User: The target is the bacterial toxin CcdB: MGRYDVYANPEASERKQTPYFVDVQNDYIDALGTRVVVPLRRESVFGPRARNLNPAFTVGADNVVLDTAALGAVPLVDLRKAVANLRDERAAIQEALDTLFGAY

The starting binder is a nanobody: EVQLVESGGGLVQAGGSLRLFCAASGFTFSEYLMAWLRQAPGKRREWVAMILFDGSTAYADSVKDRFTISRDNAKNTVSLQMNSLKPEDTAIYFCAALLIEAGEPTKYTKHWGQGTQVTVSS

Folding the sequences together gives this model.
């Protein structure tokens, strides 16, 4: 379990809009029993992306968008086996977090 | 009126440590996500650490294992302990506060401080 791991959304009623979460917390586990994650929304339902705030990625066959402003903590027990990892996209994820905290 | 006031910056040799503080007023501190950003000369402002209202933390890769963010909701403060400082950590460090409205993830309120200078000499 590590930073940039991608997990399926455990809530079935949400998966059509939000199939995954990406872990943006450091590679340490168990301090608080939670992980800081950002939802990955289906690109087809997200609409136009804001500049660098909402980069798009592919997870498996799914086209998804980082919904950076919706970041939050998820209990570790709700995170199952990771289904992908977005470490190769870390520059885009960092820029999105920069944009989130740096914009008015 | 919202205020965020940073302190604790200064000049330090490489390998040294500093602790930055941010005093917050004018809002319900315990409901805000708090963060530290930094801006080096000629560079864009970048996020370095965040702490959610429940105490969950995350760090940029460049500062992982060297910086520690913490908050004290009783004193309305957030701090950044910076260890093993490197010349590339030289920057103005800004405290930031973010409120994301429940059920409205595209609606949020942001506040910034004026920054405190950290200079790391080799």
């Amino acid at each position: 379990m590590g930073r940039y791991d991608v997990y399926a959304n455990p809530e079935a009623s949400e998966r059509k809009q939000t199939p995954y979460f990406v872990d943006v917390q450091n590679d340490y586990i168990d301090a608080l029993g939670t992980r800081v994650v950002v939802p990955l929304r289906r690109e087809s339902v997200f609409g136009p992306r804001a500049r660098n705030l909402n980069p798009a990625f592919t997870v498996g066959a799914d086209n998804v968008v980082l919904d950076t402003a919706a970041l939050g903590a998820v209990p570790l027990v709700d995170l199952r086996k990771a289904v992908a990892n977005l470490r190769d996209e870390r520059a885009a994820i960092q820029e999105a977090l920069d944009t989130l905290f740096g914009a008015y | 009126e919202v205020q965020l006031v940073e302190s604790g910056g200064g000049l330090v040799q490489a390998g040294g440590s500093l602790r930055l503080f941010c005093a917050a007023s004018g809002f319900t501190f315990s409901e805000y996500l708090m963060a530290w950003l930094r801006q080096a000369p000629g560079k864009r402002r970048e996020w370095v650490a965040m702490i959610l209202f429940d105490g969950s933390t995350a760090y940029a890769d460049s500062v992982k294992d060297r910086f520690t963010i913490s908050r004290d909701n009783a004193k309305n403060t957030v701090s950044l302990q910076m260890n093993s400082l490197k010349p590339e950590d030289t920057a103005i460090y800004f405290c930031a506060a973010l409120l994301i409205e429940a059920g409205e993830p595209t609606k949020y309120t942001k506040h910034w401080g004026q920054g405190t200078q950290v200079t790391v000499s080799s």

Where do they meet?

Advisor: The nanobody surrounds the target's helical Phe101 with hydrophobic side chains. CDR2 reaches target Asn26 and Thr34, while CDR3 meets Ala69 and the target's C-terminal tail. Numbering is sequential along each chain, not by an antibody scheme. All structures and binding outcomes here are computed, not measured.

User: Does swapping binder Asp54 to Asn and Ala102 to His do anything to binding?

Advisor: Yes, it greatly strengthens predicted binding, and this design becomes the baseline. His102 rests against target Ala69, where alanine has no steady contact, and binder Lys110 gains a hydrogen bond to the target's Thr99 backbone. Position 54 only grazes the target either way. Neither swap can take sole credit.

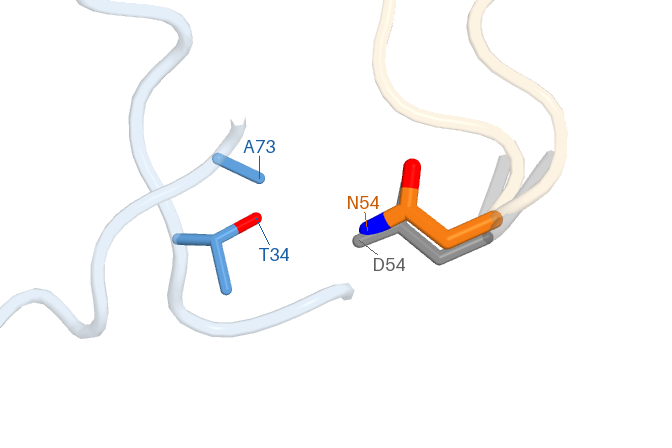
Asp54 to Asn near target Thr34 and Ala73, with the old side chain gray, the new orange and the target blue. The close-ups each come from a single predicted structure, whose polar contacts are dashed; the text counts only contacts that most of the models share.

User: Does Leu52 to Arg with Ser56 to Val sacrifice binding strength?

Advisor: Yes, predicted strength falls sharply. In the baseline, Leu52 lies against target Val36 and Gly72, and Ser56 hydrogen-bonds to target Thr34. This design has no reliable pose, so its contacts cannot explain the loss.

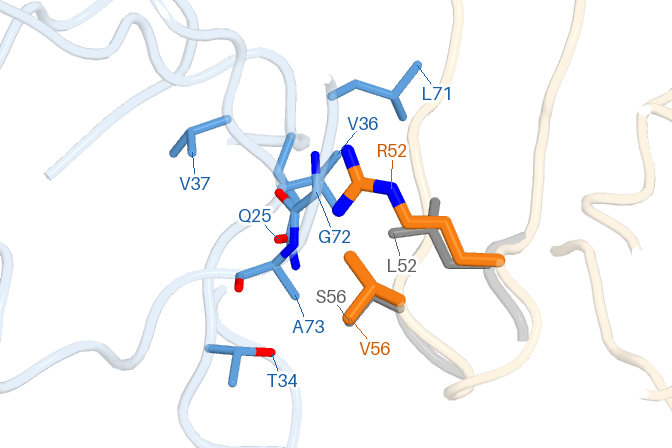
Leu52 to Arg and Ser56 to Val, overlaid on the baseline pose near target Thr34, Val36 and Gly72.

User: Would Ser56 to Val alone make the binder better?

Advisor: Probably not; predicted binding is worse. Valine trades the hydrogen bond to target Thr34 for contact with Val36. The milder loss suggests that Arg52, a charge in nonpolar surroundings, adds harm in the previous design.

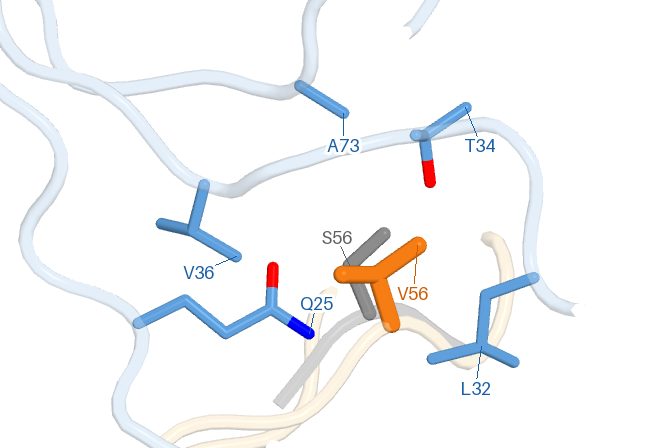
Ser56 to Val near target Thr34 and Val36.

User: Does Leu98 to Lys affect binding at all?

Advisor: Yes, it greatly weakens predicted binding. Leucine touches target Leu100 and Phe101; lysine keeps only Phe101, and binder Lys110 and Trp112 lose hydrogen bonds to the target backbone. Burying a charge in this greasy patch is probably costly.

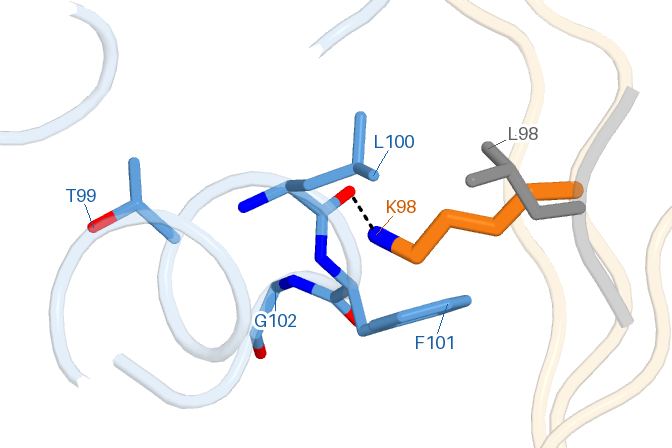
Leu98 to Lys near target Leu100 and Phe101.

User: Does Leu98 to Ala with Tyr108 to Leu cost strength?

Advisor: Yes, modelled strength drops. Position 98 loses target Leu100, and position 108 loses target Ala69. The smaller side chains seem to cover this surface less fully, though their effects cannot be separated.

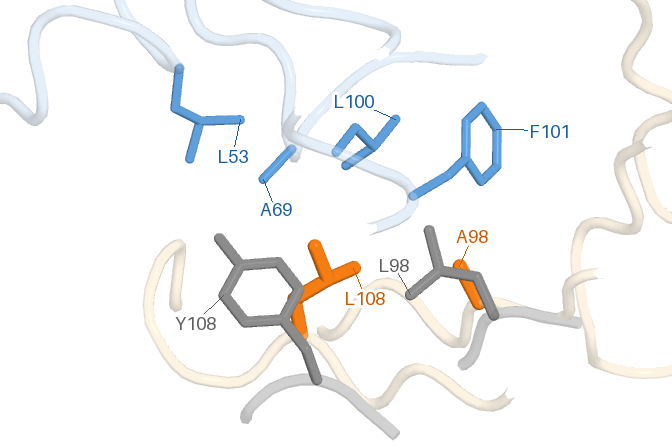
Leu98 to Ala and Tyr108 to Leu near target Ala69, Leu100 and Phe101.

User: Would Ser56 to Thr with Thr57 to Ala improve the binder?

Advisor: Probably not; the prediction is worse. Thr56 keeps the hydrogen bond to target Thr34 and adds contact with Val36, while position 57 remains peripheral. These contacts don't explain the decline.

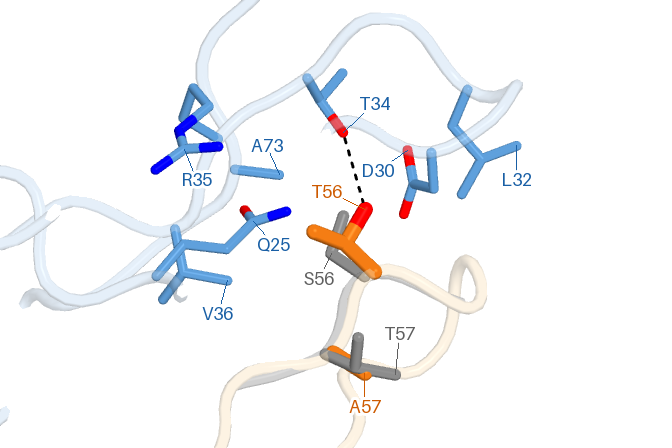
Ser56 to Thr and Thr57 to Ala near target Gln25, Thr34 and Val36.

User: Does Met50 to Leu with Ser56 to Val change binding?

Advisor: Yes, computed binding is far weaker. Methionine spans target Leu71 and Phe101, whereas leucine reaches only Phe101, and Val56 again lacks serine's hydrogen bond. The loss exceeds that of Val56 alone, suggesting that methionine's flexible reach matters.

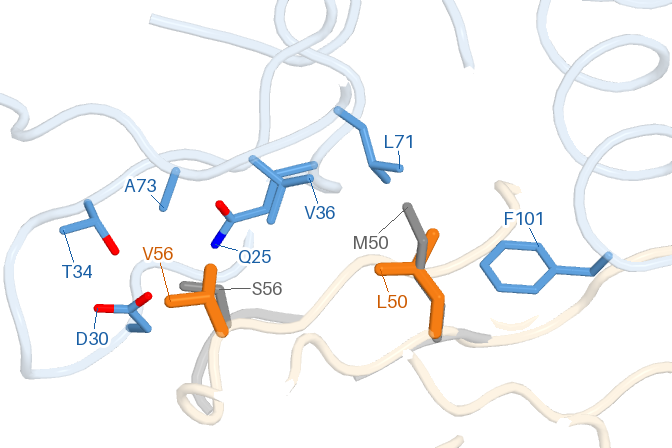
Met50 to Leu and Ser56 to Val near target Thr34, Leu71 and Phe101.

User: Does Tyr59 to Arg with Tyr108 to Ala sacrifice strength?

Advisor: Yes, predicted strength declines. Arg59 keeps the backbone hydrogen bond with target Arg3 but loses the one with Asn26. Ala108 gives up the ring's contacts with target Ala69 and Leu100. Either loss could be responsible.

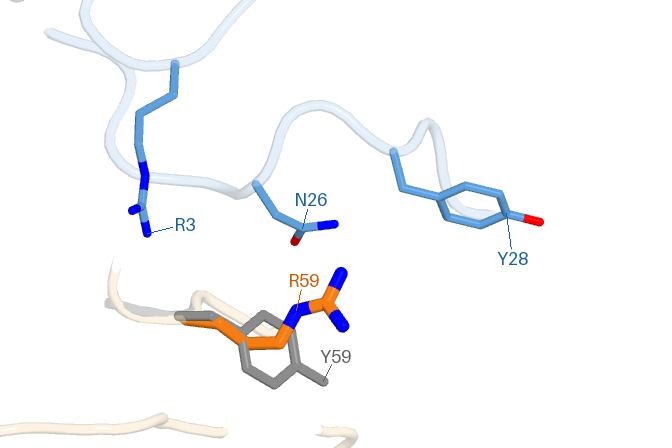
Tyr59 to Arg near target Arg3, Asn26 and Tyr28.

User: Would Thr57 to Lys make the binder better?

Advisor: Probably not; predicted binding looks unchanged, so the baseline keeps threonine. Both residues merely brush target Gln25 and Val36, which may explain why a long, charged side chain is tolerated.

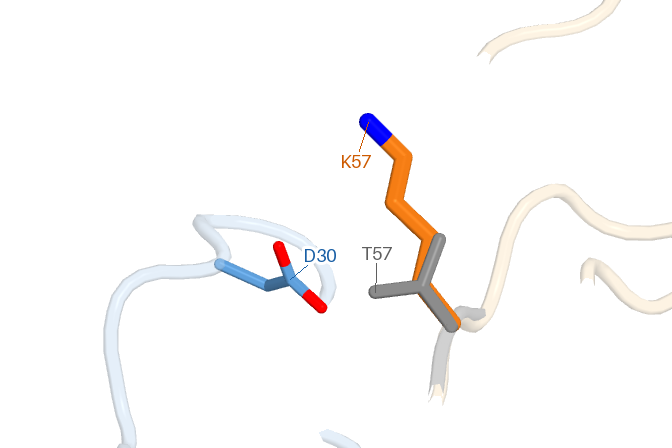
Thr57 to Lys near target Asp30.

User: Does Ile100 to Val with Lys110 to Met do anything to binding?

Advisor: Yes, it severely weakens modelled binding. The shorter valine mostly loses touch with target Ala69. Methionine meets target Phe101 but has no amino group to replace lysine's hydrogen bonds to the target backbone at Thr99 and Leu100.

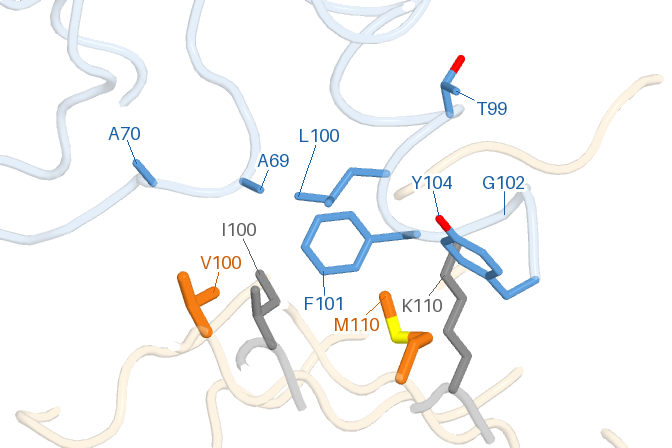
Ile100 to Val and Lys110 to Met near target Ala69, Thr99, Leu100 and Phe101.

User: Does Leu33 to Ile cost binding strength?

Advisor: No, predicted strength improves, and Ile33 joins the baseline. Leucine only skims target Phe101, while isoleucine sits against it. Branching closer to the backbone probably fits the same hydrophobic bulk better around the ring.

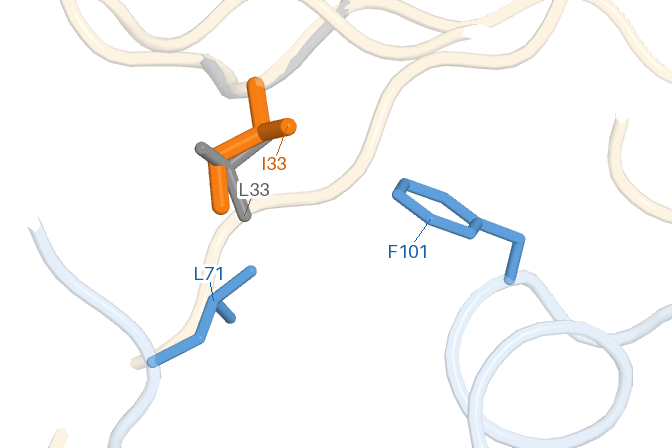
Leu33 to Ile near target Leu71 and Phe101.

User: Would Thr57 to Tyr with Tyr59 to Asn improve the binder?

Advisor: Probably, yes; predicted binding is stronger, and both swaps enter the baseline. Tyr57 gains a backbone hydrogen bond with target Gln25, which binder Ala58 now also touches. Asn59 gives up tyrosine's packing but keeps the backbone bonds with target Arg3 and Asn26. The pair may seat this stretch of CDR2 better.

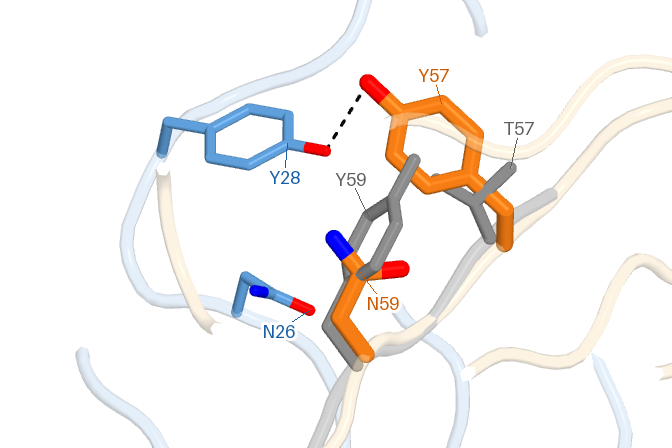
Thr57 to Tyr and Tyr59 to Asn near target Asn26 and Tyr28.

User: Does Ala35 to Ile with Met50 to Trp affect binding?

Advisor: Yes, it weakens computed binding. Both positions still touch target Phe101, and tryptophan adds Val36. However, binder Leu37 loses Phe101, and binder Trp47 loses backbone hydrogen bonds with target Gln94 and Asp98. The extra bulk may crowd the pocket.

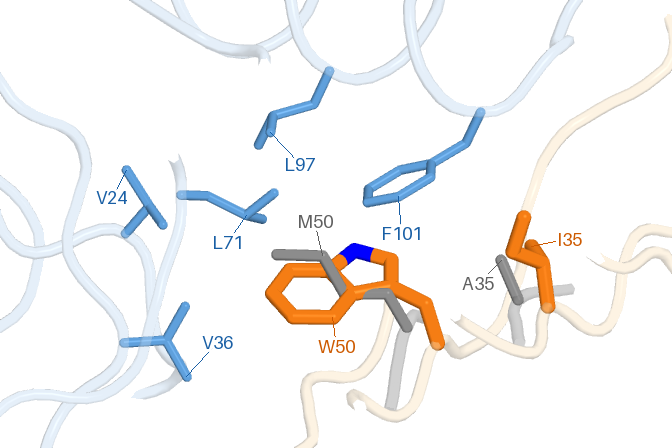
Ala35 to Ile and Met50 to Trp near target Val36, Leu71 and Phe101.

User: Does Leu98 to Asn with His102 to Tyr sacrifice strength?

Advisor: Yes, the predicted loss is large, and no dependable pose emerges. In this baseline, His102 hardly meets the target, while Leu98 covers target Leu100 and Phe101. A polar residue at 98 is therefore a plausible but unproven cause.

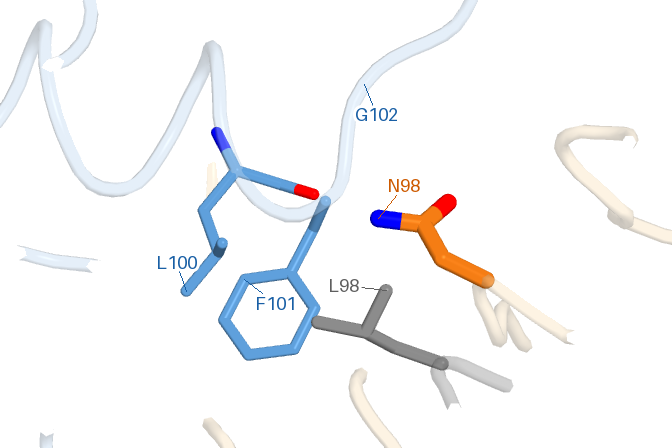
Leu98 to Asn, overlaid on the baseline pose near target Leu100 and Phe101.

User: Would Gly55 to Tyr with Ile100 to Met make a better binder?

Advisor: Probably not; modelled binding is worse. Tyr55 grazes target Leu32, where glycine has no steady contact, and Met100 touches target Ala69 as isoleucine does. The contacts offer no clear cause.

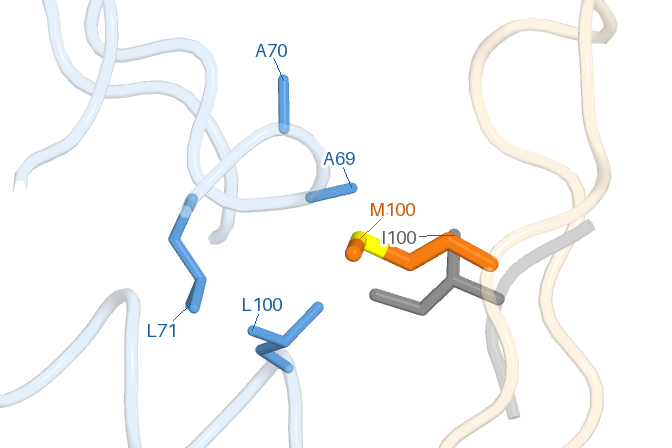
Ile100 to Met near target Ala69 and Ala70.

User: Does Ser56 to Ile with Tyr57 to His change binding?

Advisor: Yes, it weakens predicted binding. Ser56 makes only light contact in this baseline, whereas isoleucine presses against target Thr34 and Ala73. His57 keeps the backbone bond with target Gln25, but binder Ala58 loses its contact there. Added packing at one spot may unsettle its neighbors.

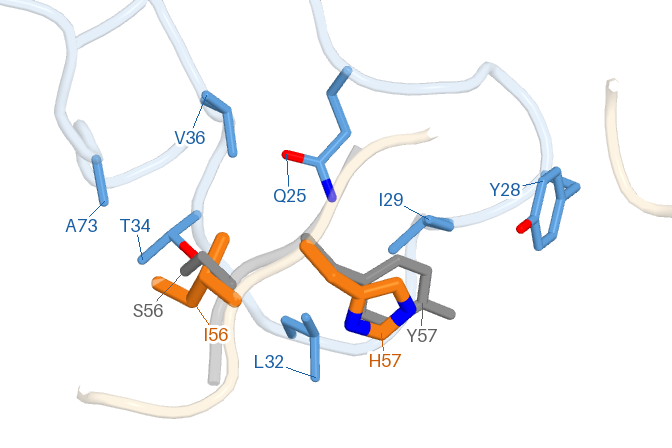
Ser56 to Ile and Tyr57 to His near target Gln25, Thr34 and Ala73.

User: Does Lys110 to Phe cost strength?

Advisor: Yes, predicted strength falls. Lysine hydrogen-bonds to the target backbone at Thr99, Leu100 and Gly102 and lies against Tyr104. Phenylalanine only leans on target Phe101 and Gly102. Carbonyls exposed at the helix's end probably prefer a positively charged donor.

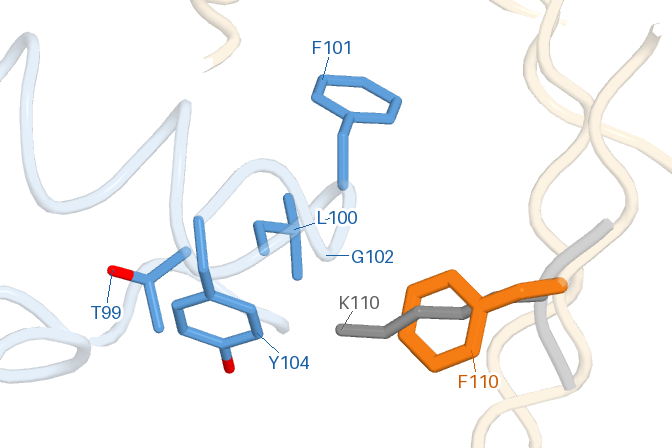
Lys110 to Phe near target Thr99, Leu100, Gly102 and Tyr104.

User: Which design ranks highest overall?

Advisor: The baseline carrying Ile33, Asn54, Tyr57, Asn59 and His102, which has a confidently modelled interface and far better predicted binding than the start: EVQLVESGGGLVQAGGSLRLFCAASGFTFSEYIMAWLRQAPGKRREWVAMILFNGSYANADSVKDRFTISRDNAKNTVSLQMNSLKPEDTAIYFCAALLIEHGEPTKYTKHWGQGTQVTVSS

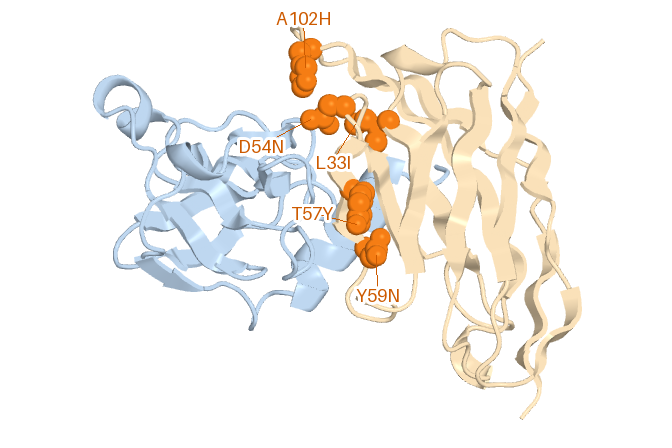
The final complex, target pale blue and binder pale orange, with side chains that differ from the start as orange spheres.

User: What does this target want from a binder?

Advisor: The predictions favor a fitted hydrophobic pocket around target Phe101, built from binder Ile33, Ala35, Leu37, Trp47, Met50 and Leu98. Beside it, they favor hydrogen-bond donors for the target backbone, binder Lys110 and Trp112, with binder Ile100 and Tyr108 covering target Ala69. In CDR2, they favor nonpolar Leu52, a small Ser56, and the Tyr57 and Asn59 pair with its backbone hydrogen bonds.

They disfavor charge at binder position 98, a nonpolar residue at 110 and valine at 56. Paired swaps also argue, less directly, against other branched residues at 56, arginine at 52, shrinking 98 or 108, shortening 50, and enlarging 35 and 50 together.